Student: A phenylalanine stands out on a loop of this target, a molybdopterin oxidoreductase from the Terrabacteria group, with a second one right beside it.

The target sequence, possibly a single domain, is: MGEGTPVLLQTIVEFEGKGFFNPQMLDLRYVVPANRTTGMLYFRAGSTISSLVNVSILRNGQVLRYFPVAADSAIHVSLAIVEEHPAGTVLDVCVAGEGSGLLILDLGYLEV

The starting minibinder is: QESAEELMKRILQLMAEFYREESISYEFEGISEDELYELMEKLNELMNEVNNHPDLSEEEKEIAKDILEQFMDQLRNR

Computed backbone of the complex, before any changes:
């Protein structure tokens, strides 16, 4: 749908990892507004952390998707097939890893 | 003996290299059928390593398997 409203969530996170099995929830929650449906447009991340980190997107508390980011790297993932999330869906972001440093996140959503 | 964290890191590194290559190209280029077959065989081997790893708790196995299954599903539906 080409007439939706884009929603861009961007943050810089100072991350201190506690291992790949101990994800930490970020303050980057998005809730699909009433009477809207939302799709994910893209996921972008940049990391200054000297070891791999695993970013995960949670839908209503359950992992929807994993986006591992290599050490000292940046990625852009285009989400060409858009799953629609109905009104009231809660999307959260978690990060896991062993290293520490800055992680820049840029998530694009489209509200229809 | 590879630790649980080292095995998880190996799995995630494989996925991260795949995503890094996608973001560099600007246009999605399909993986060849031969490359896909080889990658899927490697992922199945990693699944076996997870199932048989002596230091993974049942909860950790579920997390590692969820990561592997998600990646395999993405590759099948690309």

How do they meet?

Tutor: The binder's first and third helices cover that pair, the target's Phe20 and Phe21, and a strand carrying its Arg65, Tyr66, Phe67 and Pro68. All structures and outcomes here are computational predictions, not measurements. Each mutant is compared with the template, meaning the best design so far.

Student: What happens with lysine in place of the binder's Leu12 and aspartate in place of Glu22?

Tutor: The mutant ranks far worse, with no reliable docking. Leu12 nestles among the target's Phe20, Leu52, Asn54 and Pro68, while Glu22 makes no lasting contact. A charge in that largely greasy patch is the likelier culprit.

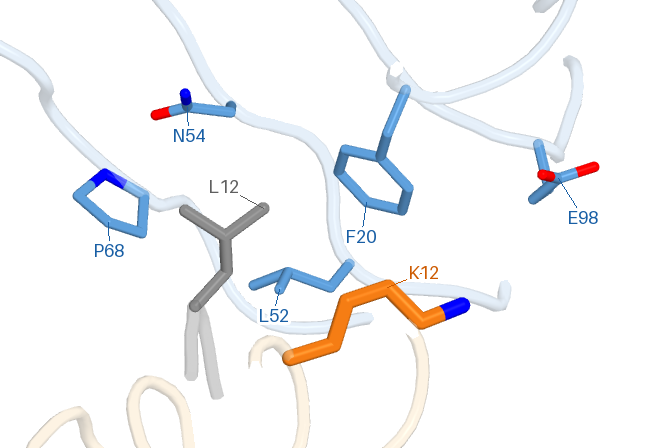
Lysine in place of Leu12 near the target's Phe20, Leu52, Asn54 and Pro68, with the old side chain gray, the new orange and the target's residues blue. Here and below, any dashes link polar atoms that lie close in one sampled model; the description keeps to bonds found in a majority of the models.

Student: And histidine in place of Leu12, alone?

Tutor: The modelled interaction gets far weaker, and again the binder cannot be placed with confidence. This isolates position 12, where a polar ring seems a poor substitute for leucine's nonpolar contacts.

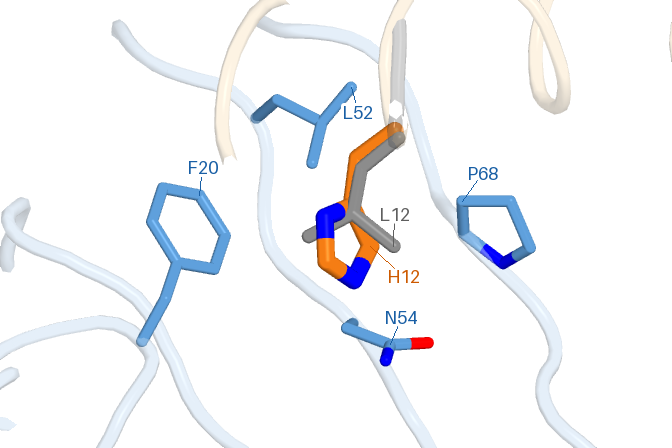
Histidine in place of Leu12, with the target's Phe20, Leu52, Asn54 and Pro68.

Student: What about proline in place of Ala4 and leucine in place of Met15?

Tutor: That ranks better and becomes the template. Proline, like alanine, only grazes the target's Phe21, and leucine touches the target's Pro68 less than methionine does. The contacts don't explain the gain.

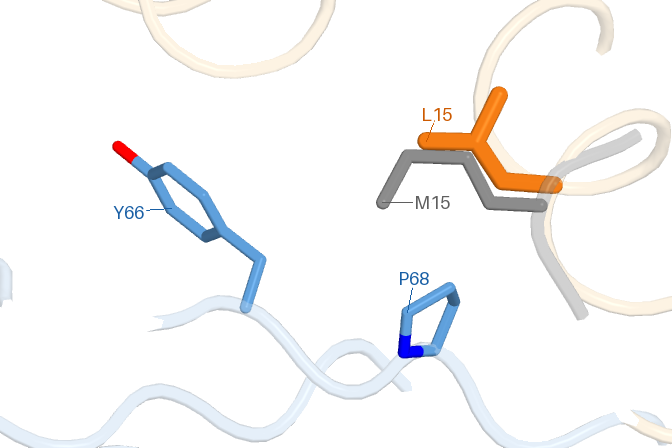
Leucine in place of Met15, with the target's Tyr66 and Pro68.

Student: Glutamine in place of Met8, with phenylalanine in place of Ile63?

Tutor: It comes out far behind in the prediction, without a trustworthy arrangement. Met8 and Ile63 both rest against the target's Phe21, and Met8 reaches Phe20 too in the starting design. Polar glutamine may cover those rings poorly, but the changes aren't separated.

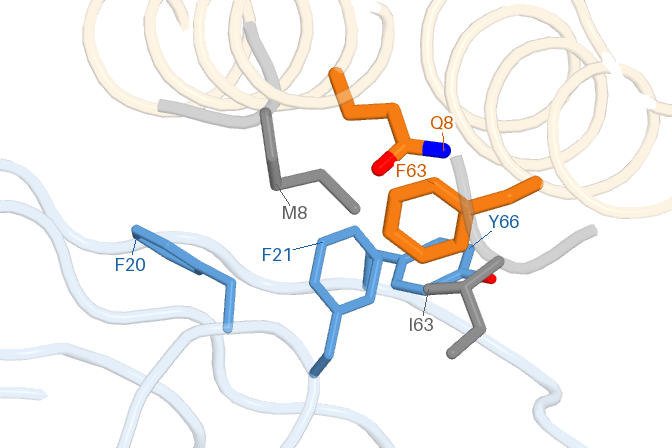
Glutamine in place of Met8 and phenylalanine in place of Ile63, with the target's Phe20, Phe21 and Tyr66.

Student: How about phenylalanine in place of Leu12 and methionine in place of Ile67?

Tutor: This ranks worse. Phe12 keeps leucine's neighbours and also reaches the target's Tyr66 and Pro68. Met67 still touches Tyr66, but the binder's Asp66 loses its contact and hydrogen bond with that tyrosine. The new side chains may crowd it.

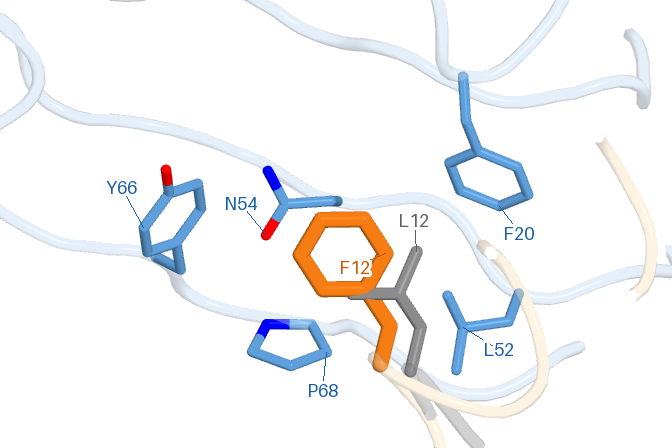
Phenylalanine in place of Leu12, with the target's Phe20, Leu52, Asn54, Tyr66 and Pro68.

Student: Leucine in place of both Glu5 and Ile67?

Tutor: The modelled interaction gets much weaker, and the docking is uncertain. In the template, Glu5 just brushes the target's Phe20, Phe21 and Glu98, while Ile67 leans on its Tyr66. Those contacts don't show which change is responsible.

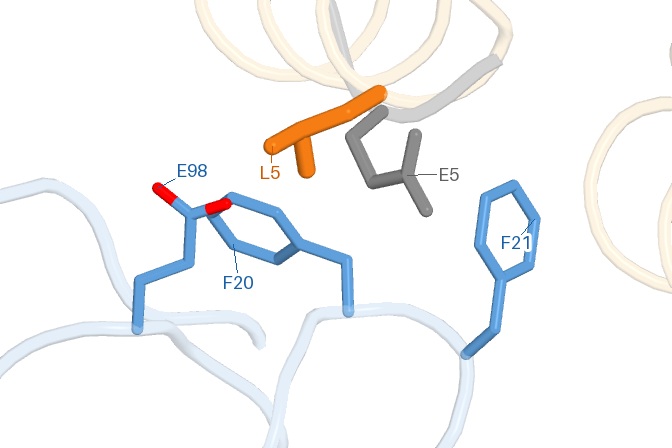
Leucine in place of Glu5, with the target's Phe20, Phe21 and Glu98.

Student: Glutamate in place of Leu12 and serine in place of Asp66?

Tutor: Far behind in the prediction, with no dependable placement. Glutamate brings a charge to the target's Phe20 and Leu52, and serine replaces a hydrogen-bond partner of its Tyr66. Either could hurt.

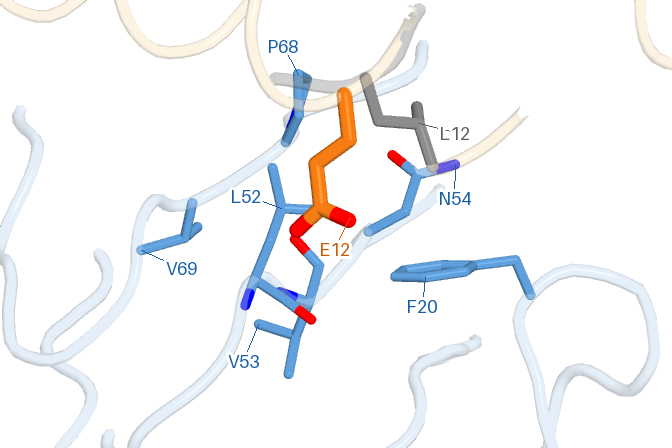
Glutamate in place of Leu12, laid onto the earlier design's pose near the target's Phe20, Leu52, Asn54 and Pro68.

Student: Suppose we have tyrosine in place of Glu5, leucine in place of Lys9, phenylalanine in place of Tyr19 and valine in place of Ile67?

Tutor: It ranks about the same, so the template stays. Tyr5 settles against the target's Phe20 and Glu98, and Phe19 adds the target's Phe67 to its Pro68 contact. Leu9 and Val67 keep their predecessors' partners. Extra contact brings no net gain here.

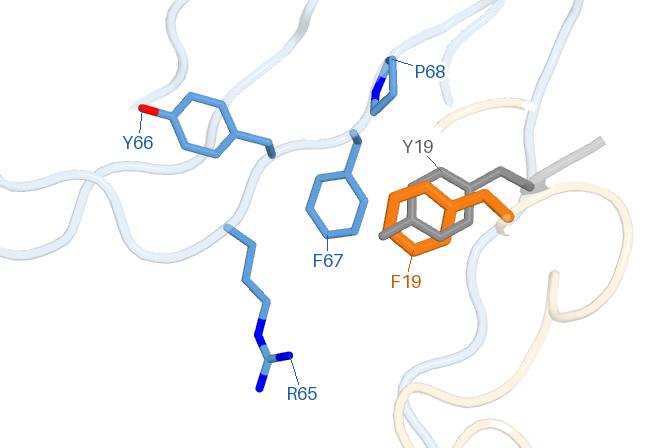
Phenylalanine in place of Tyr19, with the target's Arg65, Tyr66, Phe67 and Pro68.

Student: Serine in place of Glu27?

Tutor: The prediction is essentially unchanged. Neither side chain on this binder loop consistently reaches the target.

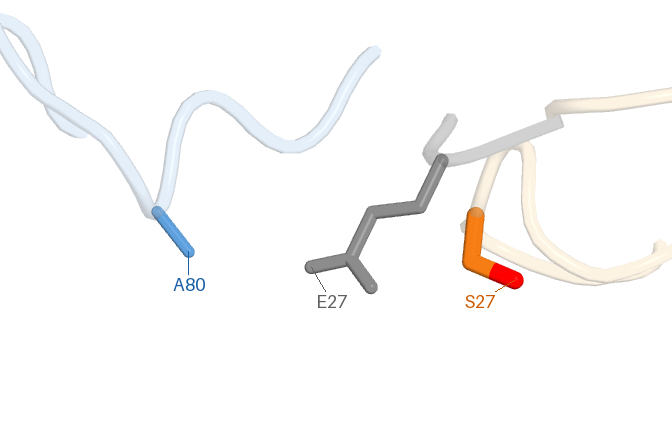
Serine in place of Glu27, with the target's Ala80.

Student: What of proline in place of Leu12, arginine in place of Gln13, threonine in place of Arg20 and lysine in place of Leu56?

Tutor: That ranks far worse and yields no credible complex. Proline in mid-helix probably distorts the backbone, besides removing Leu12. Yet Gln13 touches the target's Leu52, Leu56 meets its Phe21 and Arg20 skims its Ile75, so the blame may be shared.

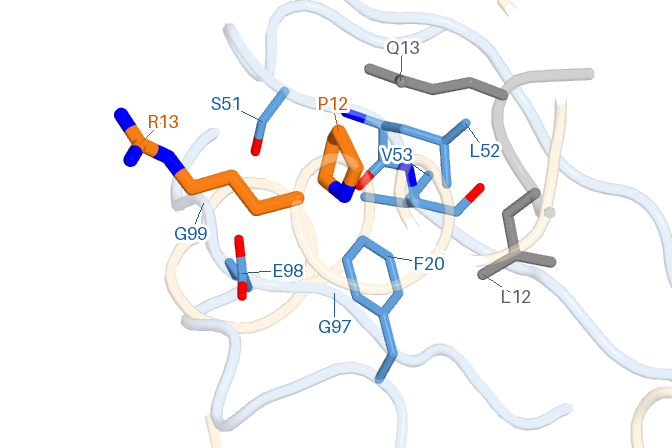
Proline in place of Leu12 and arginine in place of Gln13, laid onto the earlier design's pose near the target's Phe20, Leu52 and Glu98.

Student: Aspartate in place of Glu60?

Tutor: It comes out level with the template, which stays. The shorter acid still lies against the target's Phe21, so length seems to matter little here.

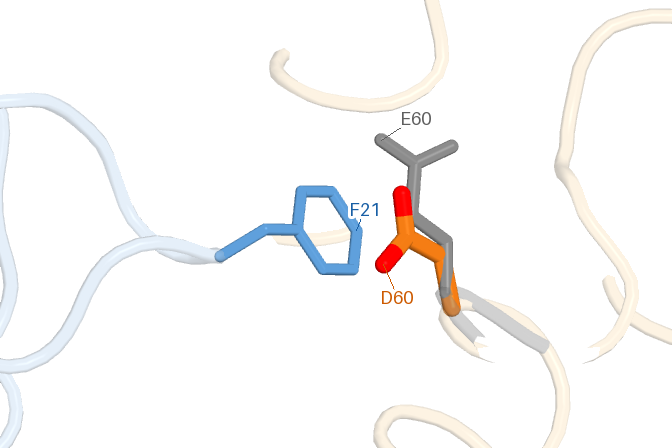
Aspartate in place of Glu60, with the target's Phe21.

Student: Glutamate in place of Gln13 and valine in place of Ile67?

Tutor: The modelled interaction gets stronger, and both carry forward. Glu13 still touches the target's Leu52, and Val67 its Tyr66. Elsewhere, the binder's Leu15 closes onto the target's Pro68, and Tyr19 reaches the target's Phe67. Smaller valine may let the helices settle, although the earlier mutant containing it only draws level.

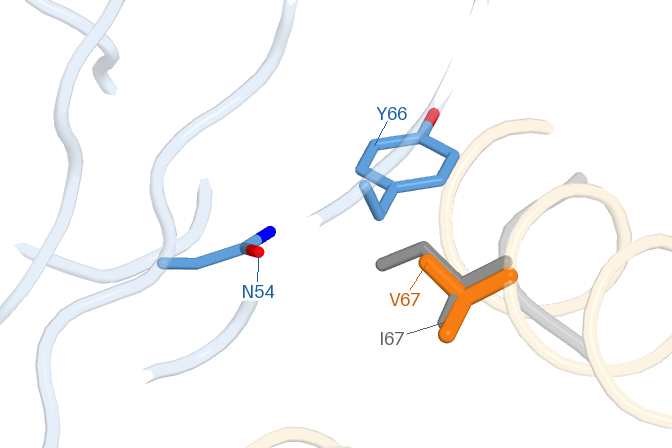
Valine in place of Ile67, with the target's Asn54 and Tyr66.

Student: Now glutamine in place of Glu5, phenylalanine in place of Tyr19, tryptophan in place of Leu56 and aspartate in place of Glu60?

Tutor: The mutant falls far behind in the prediction. Positions 5, 56 and 60 still meet the target's Phe21, but Phe19 lacks the hydroxyl that now bonds to the target's Arg65. The binder's Ser23 and Gln70 also lose hydrogen bonds to the backbone of the target's His76 and Tyr66, respectively. These losses may add up, though Phe19 is tolerated in an earlier mutant.

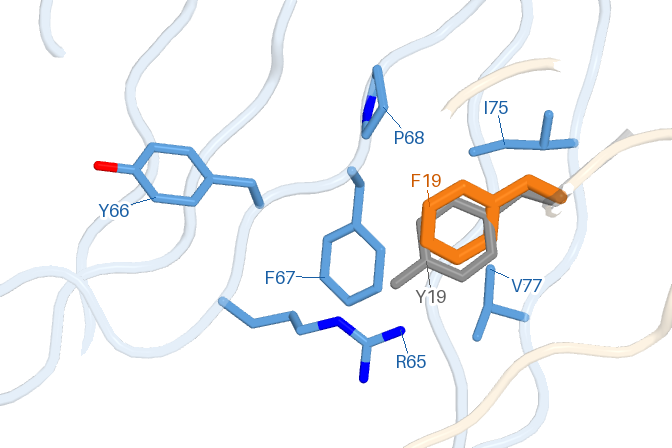
Phenylalanine in place of Tyr19, with the target's Arg65, Phe67, Pro68 and Val77.

Student: Leucine in place of Gln74?

Tutor: It ranks better and is the new template. Glutamine hydrogen-bonds to the target's Arg65, whereas leucine makes only glancing contact. That bond is evidently dispensable. Leucine may favor the helix, but the contacts don't account for the improvement.

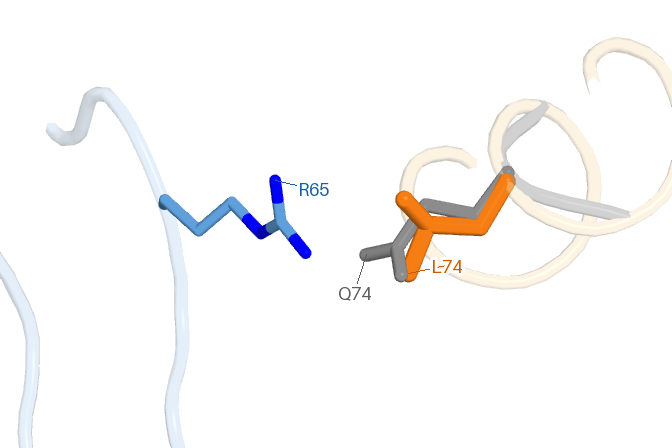
Leucine in place of Gln74, with the target's Arg65.

Student: Aspartate in place of Leu12 and asparagine in place of Gln70?

Tutor: The modelled interaction gets far weaker, with no convincing fit. Aspartate puts a charge in leucine's greasy patch, and asparagine may be too short for Gln70's hydrogen bonds to the backbone of the target's Leu64 and Tyr66.

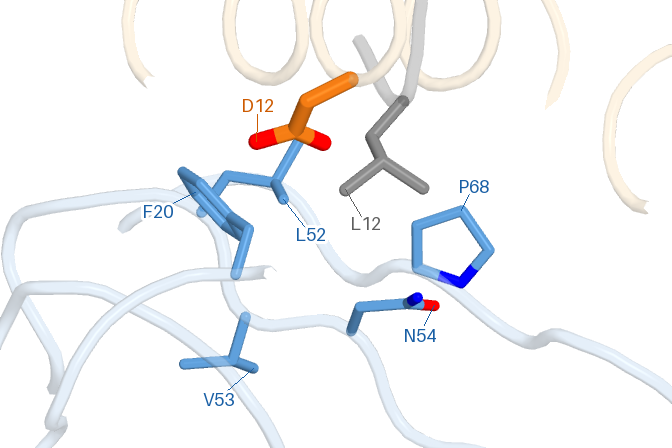
Aspartate in place of Leu12, laid onto the earlier design's pose near the target's Phe20, Leu52, Asn54 and Pro68.

Student: How about glutamate in place of Lys9, proline in place of Tyr26, glutamine in place of Glu60 and phenylalanine in place of Ile63?

Tutor: This comes out ahead in the prediction, and all carry forward. Phe63 spans the target's Phe21 and Tyr66, where isoleucine reaches only Phe21. Gln60 stays on Phe21, which the binder's Pro4 joins and Leu56 leaves. Glu9 keeps the target's Phe20 despite sitting near its like-charged Glu98, and position 26 stays clear of the interface. The aromatic bridge could help, but it isn't isolated. It does cast suspicion on Gln8 in the earlier Phe63 mutant.

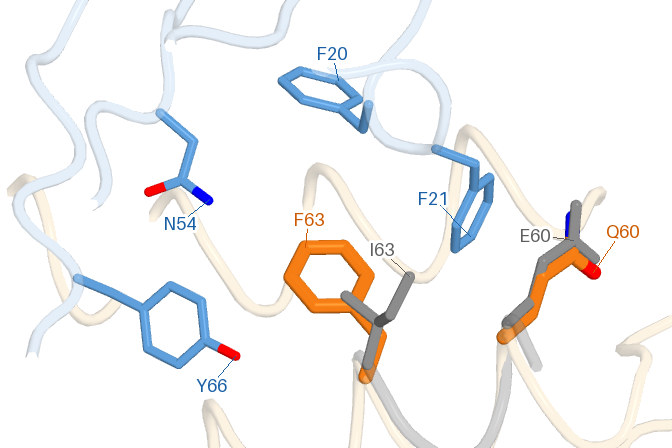
Phenylalanine in place of Ile63 and glutamine in place of Glu60, with the target's Phe20, Phe21 and Tyr66.

Student: Tyrosine in place of Glu5, aspartate in place of Leu15, isoleucine in place of Tyr19 and valine in place of Gln70?

Tutor: That ranks far worse. Ile19 loses the hydrogen bond to the target's Arg65 and contact with its Val77, Val70 cannot make glutamine's bonds to the target backbone, and Asp15 sets a charge against the target's Pro68. Tyr5 reaches the target's Glu98, and the binder's Glu22 gains a salt bridge with Arg65, but these apparently don't compensate.

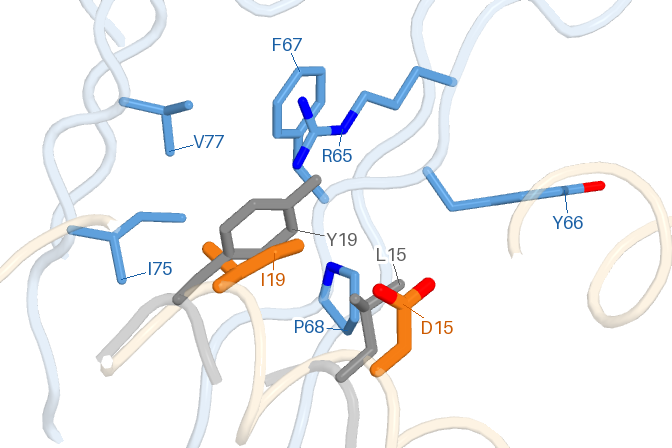
Isoleucine in place of Tyr19 and aspartate in place of Leu15, with the target's Arg65, Phe67, Pro68 and Val77.

Student: Glutamate in place of Phe63 and methionine in place of Ala64?

Tutor: It ranks about even, so neither is kept. Glu63 retains the target's Tyr66 but loses Phe21, which Met64 newly brushes. The binder's Tyr19, Asp66 and Gln70 each lose a hydrogen bond. The contacts don't explain the tie, which cautions against calling the ring or those bonds essential.

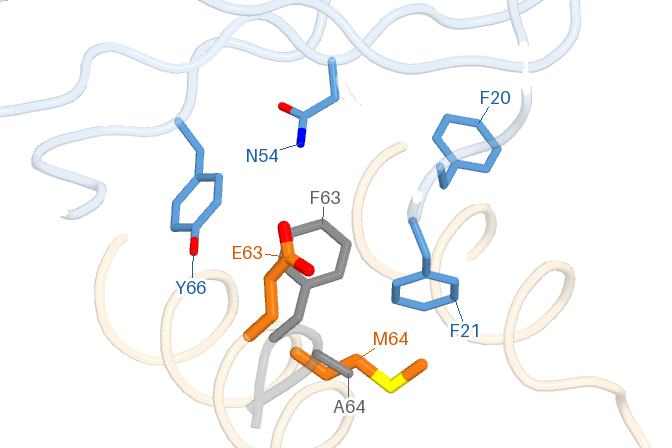
Glutamate in place of Phe63 and methionine in place of Ala64, with the target's Phe20, Phe21 and Tyr66.

Student: Which design is best overall?

Tutor: The template carrying Pro4, Glu9, Glu13, Leu15, Pro26, Gln60, Phe63, Val67 and Leu74. It ranks far better than the start, with a confidently predicted interface.

Its sequence is: QESPEELMERILELLAEFYREESISPEFEGISEDELYELMEKLNELMNEVNNHPDLSEEQKEFAKDVLEQFMDLLRNR

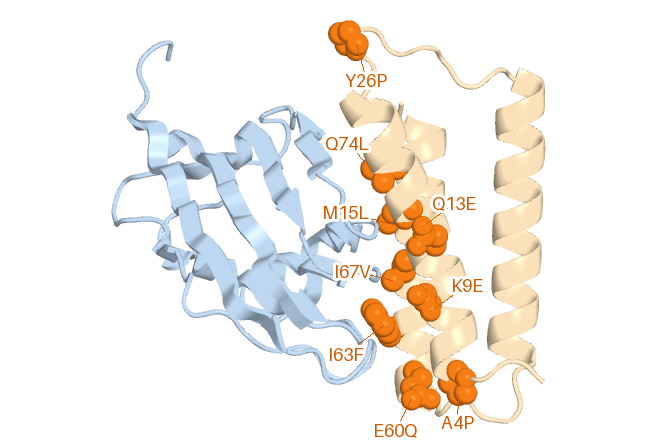
The final complex, with the target pale blue, the binder pale orange and side chains that differ from the start as orange spheres.

Student: So what does this target want?

Tutor: Most clearly, the predictions favor leucine at binder position 12, among the target's Phe20, Leu52, Asn54 and Pro68. Every mutant replacing it falls behind, though only histidine is tested alone.

With less certainty, they favor nonpolar side chains at binder position 8, against the target's Phe21, and 15, against its Pro68. Around the target's Arg65 and Tyr66, they favor the binder's Tyr19, Asp66 and Gln70 for hydrogen bonding, a compact valine at 67 and leucine at 74. Phenylalanine fits at 63 but seems replaceable, and positions 27 and 60 tolerate the changes tried.

They discourage charge, polar rings or proline at 12, and replacing Tyr19 and Gln70 together with side chains that cannot hydrogen-bond.